Nanobody variants against ribosomal protein bL17

Target, large ribosomal subunit protein bL17: MRHKKRGRRLSRDTSHRQAMIKNMLVSLFKHERIETTVPRAKELRPVAEKVITLGKRGDLHARRQALSILNGDKEVVHKLFTDLAERNKDRQGGYTRILKTRFRYGDCAPMSFIELVERDATSAAE

Starting nanobody (VHH): EVQLVESGGGVVQPGGSLRLSCVASRILSSILAMAWYRQTPGNQRDWLATIWVEGDTFYADSVKGRFTVSRDNAKNTVYLQMNSLRPEDTALYYCRDVGSDYWGQGTLVTVSS

Predicted complex (target, then binder):
Amino acid sequence: MRHKKRGRRLSRDTSHRQAMIKNMLVSLFKHERIETTVPRAKELRPVAEKVITLGKRGDLHARRQALSILNGDKEVVHKLFTDLAERNKDRQGGYTRILKTRFRYGDCAPMSFIELVERDATSAAE
Amino acid sequence: EVQLVESGGGVVQPGGSLRLSCVASRILSSILAMAWYRQTPGNQRDWLATIWVEGDTFYADSVKGRFTVSRDNAKNTVYLQMNSLRPEDTALYYCRDVGSDYWGQGTLVTVSS
């Protein structure tokens, strides 16, 4: 019996990919800069910017949405609403940037940093 | 517009305790979160603690275990219980409606022997 249709594998892969995006998003807001492949960074970017917009909105519904997206990480959501949103209050989008770096040894995957444009002052100095 | 009034500051010995109050002009249950900050001359305000409308609390590492934030919706008041006070806790203490630029006037806490 041959392998099953791609659809079931894609559905399971989609759930795994959604979980990976959530974990990367938590790491991005905690560390304000993470390394990942270029395709993953491009997938993460629109979600990260939506979540920062939730923090700027600053209401209870926005907090509940952010908690759902951020795996219930109350510390990251607190940082989002009390710090990250304030840093971006005057910015109309473009809260993140992608910096291409290198190809990964072995599989030659294109690598990048994705980072917050408005970062902690100590991080920005470097 | 929200008006916030802090009170309860004063002079206390090291190791002592104080309870600060912050009375809000708006129903507290309609405010997403309230936070406490402190400021020394020439420095930016430092975040200390946050209490969310649903009851979650968060603390800066510098005060964790010594300070407790709480709320009384019936009195429209948020409290900061400060225990084991040290000289470095001397500052002007502010409350804030998180997500807005509304601050109280501040209440002074002095910790000295």

The site was mostly helical. One stretch of the target, from Gly55 to Leu67, included a short loop at Gly58 and Asp59, followed by Leu60 and Arg63. Another, from Lys74 to Glu86, presented His78, Phe81 and Thr82 between charged residues. Residues are numbered sequentially along each chain, with no antibody numbering scheme. All structures and outcomes here were computed from models of the interface, and none was measured.

1. The first variant had leucine in place of Ala33 in CDR1 and arginine in place of Val98 in CDR3. Ala33 had made no lasting contact, while Val98 had rested on the target's Thr82. The modelled interface improved greatly, and this became the running best. Leu33 now lay against Thr82, and Arg98 hydrogen-bonded to the target backbone at Gly55, Lys56 and Phe81, although the binder's Arg96 lost its salt bridge to Glu86. Arginine's reach and hydrogen-bond donors suit exposed carbonyls, but either replacement could have contributed.

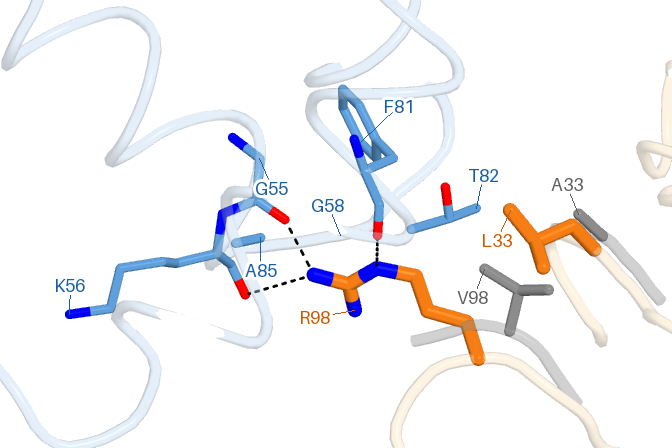
Leucine in place of Ala33 and arginine in place of Val98 near the target's Gly55, Lys56, Phe81 and Thr82, with old side chains gray, new ones orange and target residues blue. Throughout, dashed lines are the polar contacts of just the one model drawn; the text follows the consensus of the predictions, so the two can differ.

2. Histidine went in place of Asp56, a CDR2 residue that had formed salt bridges with the target's Arg63 and Lys74. This variant was predicted to bind far worse. His56 touched and hydrogen-bonded to Lys74, but the charge pairing was gone, and the binder's Glu54 lost hold of Leu60 and Arg64. The ring probably unsettled this part of the loop.

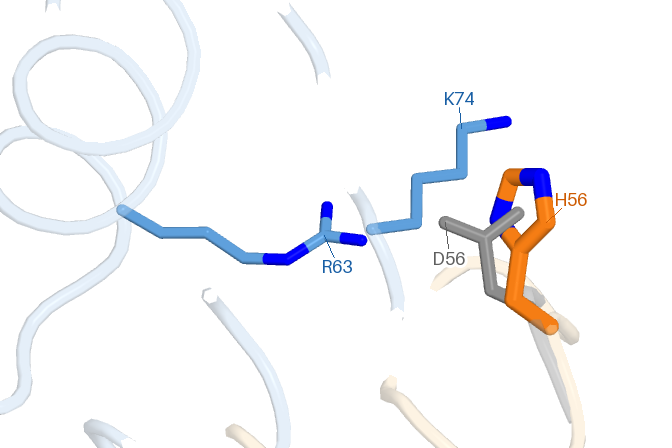
Histidine in place of Asp56, beside the target's Arg63 and Lys74.

3. Tyrosine was tried in place of Leu33, which had sat against the target's Thr82. The modelled interface deteriorated. Tyr33 touched the same threonine, so the contacts did not explain the loss; the larger, stiffer side chain may have fitted less comfortably.

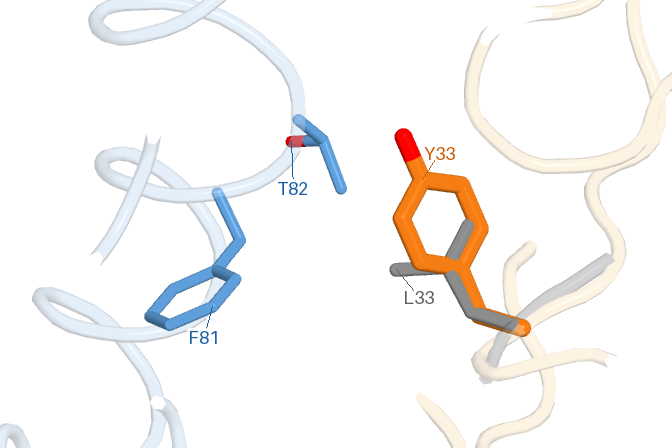
Tyrosine in place of Leu33, with the target's Phe81 and Thr82.

4. This variant combined arginine in place of Leu32, tyrosine in place of Trp52 and tryptophan in place of Asp56. On the target, Leu32 had covered Gly58, Asp59, Leu60 and Phe81, Trp52 had lain against Arg63, His78 and Phe81, and Asp56 had paired with Arg63 and Lys74. By the model, it was far less likely to bind. No reliable placement emerged, so new contacts could not be read and no single replacement could be blamed.

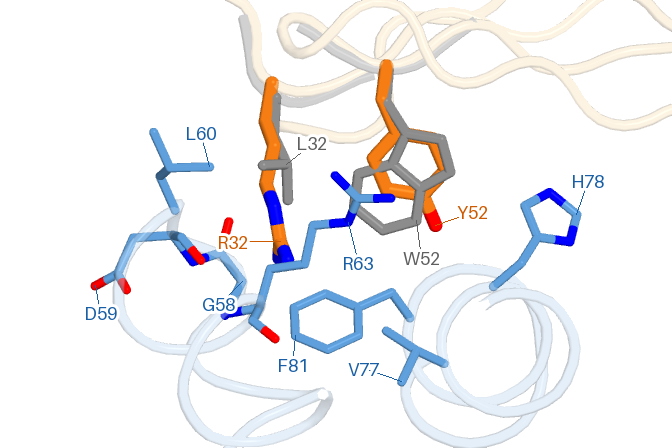
Arginine in place of Leu32 and tyrosine in place of Trp52, laid onto the earlier design's pose near the target's Leu60, Arg63, His78 and Phe81.

5. Aspartate stood in place of Glu54, which had reached from CDR2 to touch the target's Leu60 and form salt bridges with Arg63 and Arg64. Predicted binding was worse. Asp54 retained only the bridge to Arg63. With the same charge on a shorter side chain, it apparently lacked the reach for the other partners in this setting.

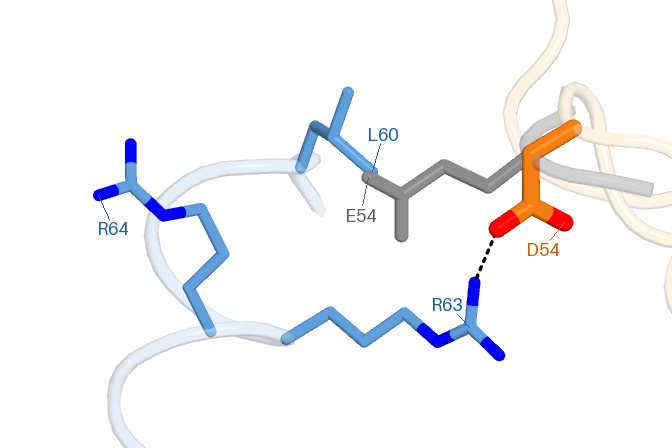
Aspartate in place of Glu54, near the target's Leu60, Arg63 and Arg64.

6. Asparagine in place of Leu32 came with glycine in place of Glu54 and histidine in place of Arg98. Leu32 had covered the target's Gly58 loop and Phe81, Glu54 had engaged Leu60, Arg63 and Arg64, and Arg98 had bonded to the backbone. The modelled interface deteriorated sharply. Asn32 only grazed the loop, Gly54 held nothing, and His98 settled on Thr82. The binder's Arg96 regained Glu86, but its Asp101 lost a salt bridge to Lys89. The damage was plausibly shared among the replacements.

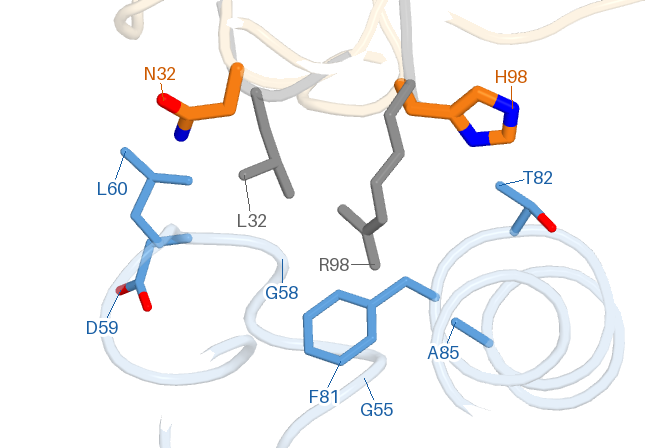
Asparagine in place of Leu32 and histidine in place of Arg98, with the target's Gly55, Gly58, Leu60, Phe81 and Thr82.

7. CDR2 received asparagine in place of Asp56 and methionine in place of Phe58. The aspartate had paired with the target's Arg63 and Lys74, and the phenyl ring had lain across Lys74, Glu75 and His78. The variant was far less likely to bind, by the model, which could not position it with confidence. Removing a charge and a flat packing surface together may have left the loop too little grip.

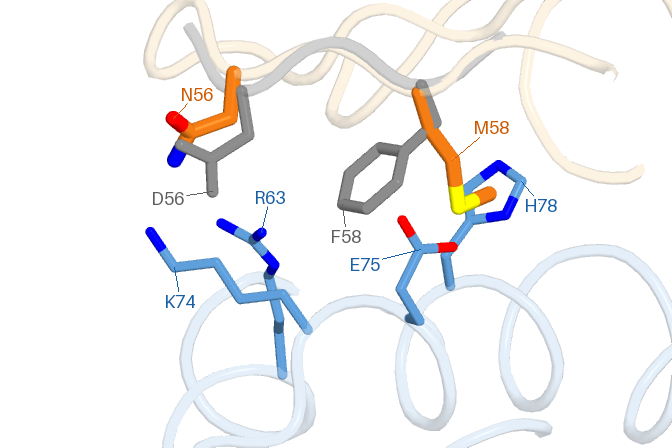
Asparagine in place of Asp56 and methionine in place of Phe58, laid onto the earlier design's pose beside the target's Arg63, Lys74, Glu75 and His78.

8. Aspartate went in place of both Leu32, which had covered the target's Gly58 loop and Phe81, and Glu54, which had met Leu60, Arg63 and Arg64. This variant was predicted to bind worse. Asp32 touched Asp59 and hydrogen-bonded to the Leu60 backbone, while Asp54 bridged only to Arg63. The binder's Trp52 gained Leu60 but left His78, Phe58 left Glu75, and Arg98 lost its bond to Lys56. Asp54 had been unfavorable alone, so the effect of Asp32 was unclear.

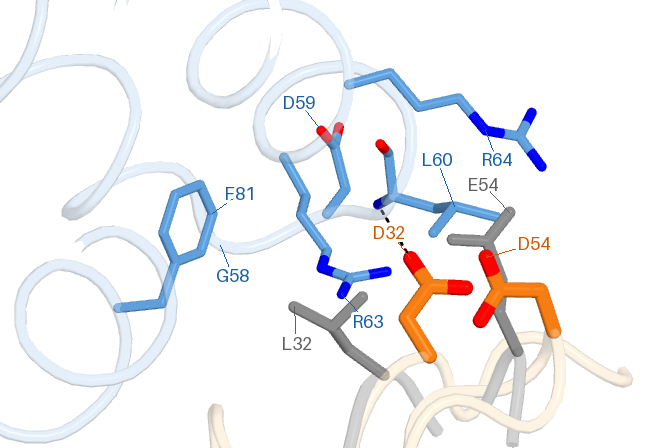
Aspartate in place of Leu32 and of Glu54, near the target's Asp59, Leu60, Arg63, Arg64 and Phe81.

9. Leucine was put in place of Arg98, the hydrogen-bond donor to the target backbone at Gly55, Lys56 and Phe81. Predicted binding became far worse. Leu98 simply rested on Thr82. Its side chain cannot donate hydrogen bonds, and nothing appeared to make up for those lost, which suggested that the arginine had mattered in the first variant.

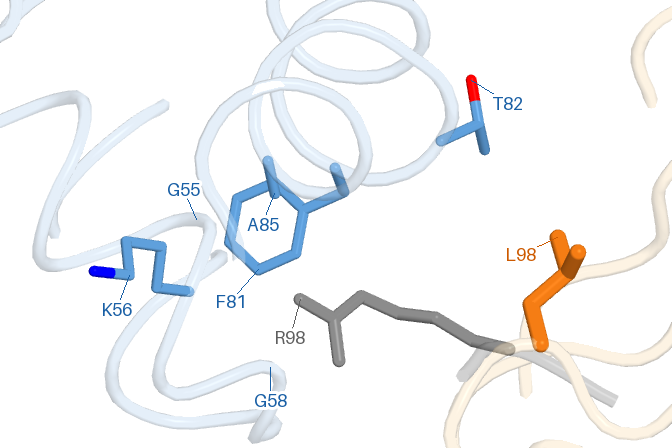
Leucine in place of Arg98, with the target's Gly55, Lys56, Phe81 and Thr82.

10. The next variant had leucine in place of Trp52, whose rings had spanned the target's Arg63, His78 and Phe81. The modelled interface deteriorated greatly. Leu52 reached only Arg63, and the binder's Leu32 and Glu54 slipped from Asp59 and Leu60, respectively. The broad indole had probably tied the two stretches of the site together and supported its neighbors.

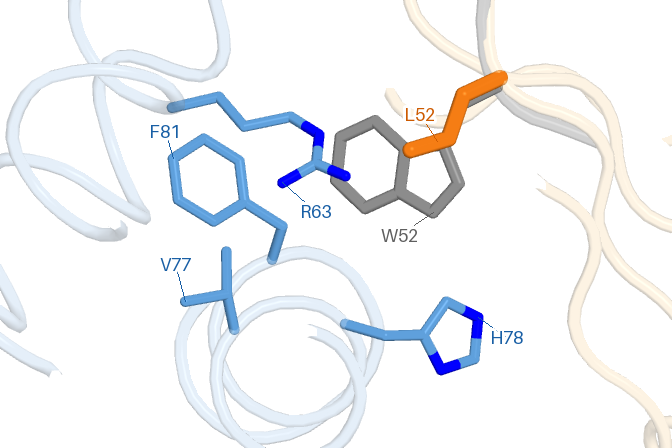
Leucine in place of Trp52, among the target's Arg63, Val77, His78 and Phe81.

11. Glutamate in place of Asp56 was paired with serine in place of Arg98. The old residues had bridged to the target's Arg63 and Lys74 and bonded to its backbone, respectively. The model rated this variant far less likely to bind and found no dependable arrangement for the complex. Serine was presumably too short for the arginine's bonds, but the effect of the longer acid could not be separated out.

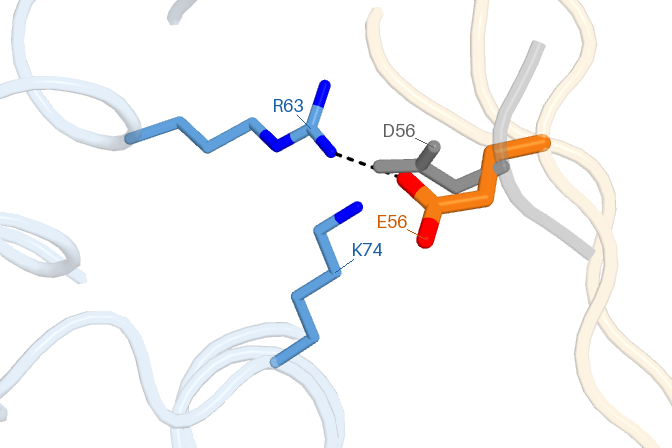
Glutamate in place of Asp56, beside the target's Arg63 and Lys74.

12. Tyrosine stood in place of Leu32, which had nestled among the target's Gly58, Asp59, Leu60 and Phe81. It was predicted to bind far worse. Tyr32 kept Asp59 and Leu60 but missed Gly58 and Phe81, and the binder's Trp52 came away from His78. The ring seemed too bulky for a space that had suited a compact, branched side chain.

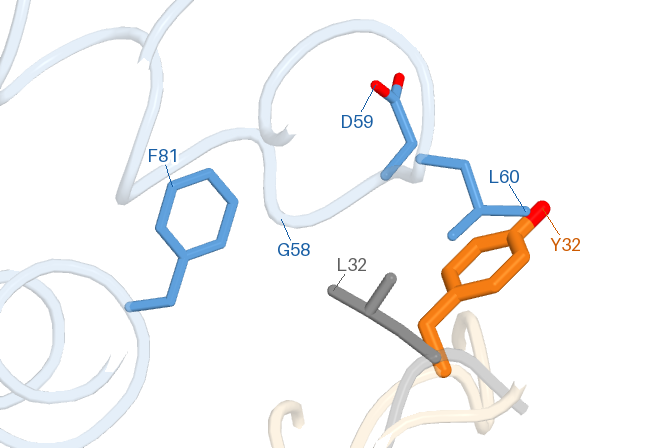
Tyrosine in place of Leu32, with the target's Gly58, Asp59, Leu60 and Phe81.

13. This variant carried valine in place of Leu33, which had touched the target's Thr82, and methionine in place of Asp56, the partner of Arg63 and Lys74. Binding became far less likely, by the model. The complex was too uncertain for contacts to be assigned. Shorter reach at position 33 and the loss of charge pairing at 56 were both possible causes.

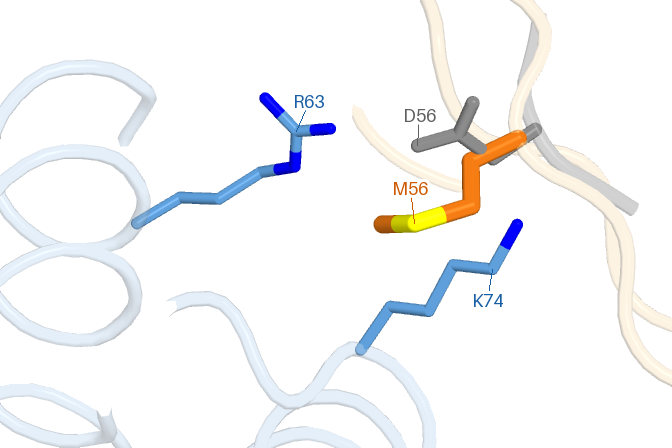
Methionine in place of Asp56, near the target's Arg63 and Lys74.

14. Isoleucine was tried in place of Arg98, which had bonded to the target backbone at Gly55, Lys56 and Phe81. The modelled interface deteriorated. Ile98 lay on Thr82, the binder's Leu33 lost that same contact, and Arg96 recovered its salt bridge to Glu86. That bridge may have softened the loss of the hydrogen bonds, since leucine, which had not restored it, had fared worse.

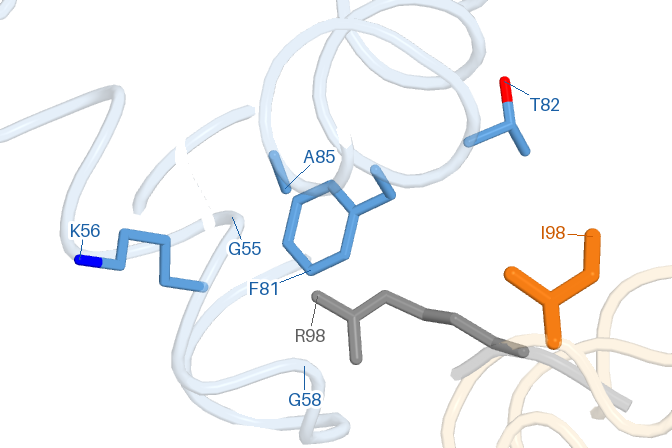
Isoleucine in place of Arg98, with the target's Gly55, Lys56, Phe81 and Thr82.

15. CDR3 received glycine in place of Arg98 and tyrosine in place of Asp101. Arg98 had held the target backbone, while Asp101 had bridged to Lys89 but also sat near the like-charged Glu86. Predicted binding was essentially unchanged, and the running best was kept. Gly98 merely brushed Phe81, and Tyr101 lay against Glu86 and Lys89. The binder's Arg96 gained a salt bridge to Glu86 and a hydrogen bond to the Thr82 backbone, while Asp56 packed less against Lys74. The new contacts and relief of repulsion plausibly offset the missing arginine.

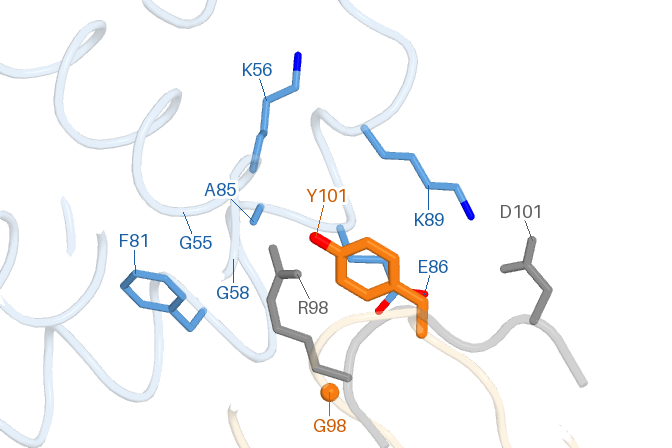
Glycine in place of Arg98 and tyrosine in place of Asp101, near the target's Gly55, Phe81, Glu86 and Lys89.

16. Histidine went in place of Phe58, which had lain across the target's Lys74, Glu75 and His78. The modelled interface improved, making this the running best. His58 kept that packing and added a hydrogen bond to Glu75. A ring with a polar group seemed better matched to this charged surface than a plain phenyl.

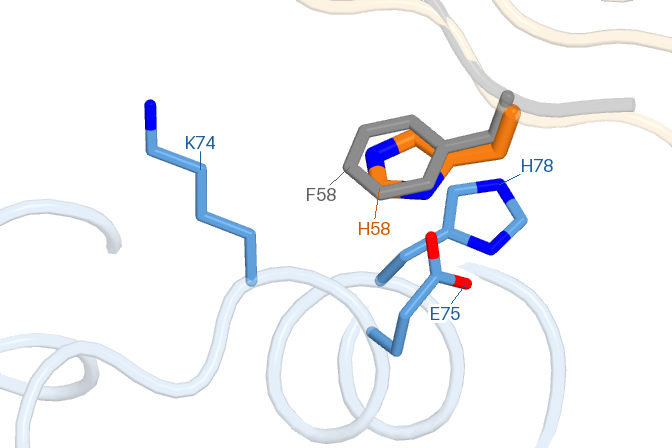
Histidine in place of Phe58, against the target's Lys74, Glu75 and His78.

17. Arginine in place of Ser30, in CDR1, came with valine in place of Asp56. Ser30 had made no lasting contact, and Asp56 had paired with the target's Arg63 and Lys74. This variant was predicted to bind far worse. Arg30 found no partner and Val56 only skimmed Arg63. The binder's Trp52 also lost Val77, and Glu54 lost Leu60 and Arg64. CDR2 appeared to have loosened without gaining anything for its salt bridges, although a contribution from Arg30 could not be excluded.

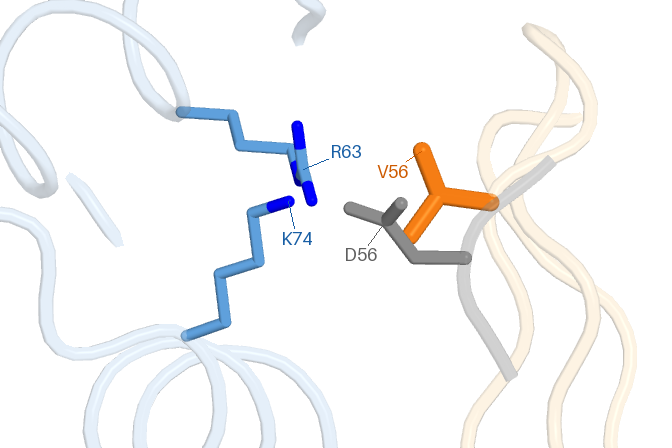
Valine in place of Asp56, beside the target's Arg63 and Lys74.

18. This variant had aspartate in place of Glu54, valine in place of Asp56 and tyrosine in place of His58. On the target, Glu54 had met Leu60, Arg63 and Arg64, Asp56 had paired with Arg63 and Lys74, and His58 had touched Lys74, Glu75 and His78. It was predicted to bind better and became the running best. Asp54 touched Leu60 and bridged to Arg63, Val56 packed against Arg63, and Tyr58 lay on Lys74 and Val77. In the binder's framework, Tyr37 gained a hydrogen bond to His78 and Trp47 reached Glu75, while Leu32 left Phe81 and Trp52 left His78. Asp54 and Val56 had each appeared in poorer variants, so the gain probably depended on the combination and a shift in how the binder sat. Tyr58 was never tested alone.

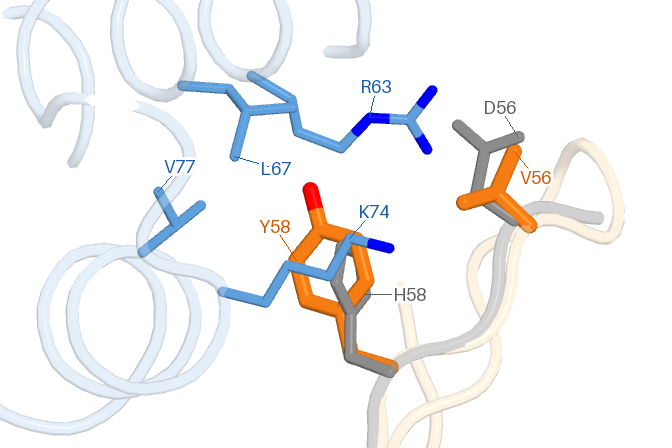
Tyrosine in place of His58 and valine in place of Asp56, with the old binder laid onto the new pose near the target's Arg63, Leu67, Lys74 and Val77.

The best design overall was variant 18, which carried Leu33, Asp54, Val56, Tyr58 and Arg98. Its interface was modelled with confidence, and it was predicted to bind far better than the starting nanobody.

Final nanobody: EVQLVESGGGVVQPGGSLRLSCVASRILSSILLMAWYRQTPGNQRDWLATIWVDGVTYYADSVKGRFTVSRDNAKNTVYLQMNSLRPEDTALYYCRDRGSDYWGQGTLVTVSS

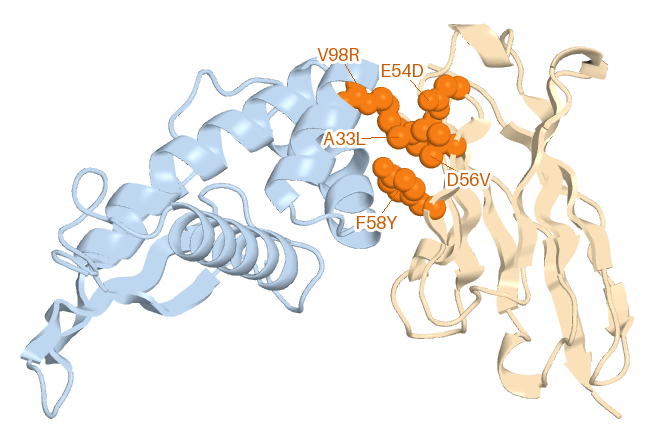
The whole final complex, with the target pale blue, the binder pale orange and side chains that differ from the start shown as orange spheres.

Against this target, the predictions favored a nonpolar center with well-placed polar contacts around it. The binder's Trp52 supplied a broad ring against the target's Arg63, Val77 and Phe81, while leucines at binder positions 32 and 33 met the Gly58 loop and Thr82. Arginine at 98 supplied long-reaching donors for the backbone of Gly55 and Phe81, and it was matched only when glycine there came with tyrosine at 101. The framework residues Tyr37 and Trp47, along with Thr50, hydrogen-bonded to the target's His78.

In CDR2, the predictions favored an acid at 54 facing the target's Arg63 and a ring with a polar group at 58 beside Lys74. Positions 54, 56 and 58 were best treated as a set: glutamate and aspartate went with histidine, and aspartate and valine went with tyrosine. The models argued against tyrosine at 32 or 33, shrinking Trp52 to leucine, putting an aliphatic side chain at 98, and giving up the salt bridges of Asp56 without new packing to compensate.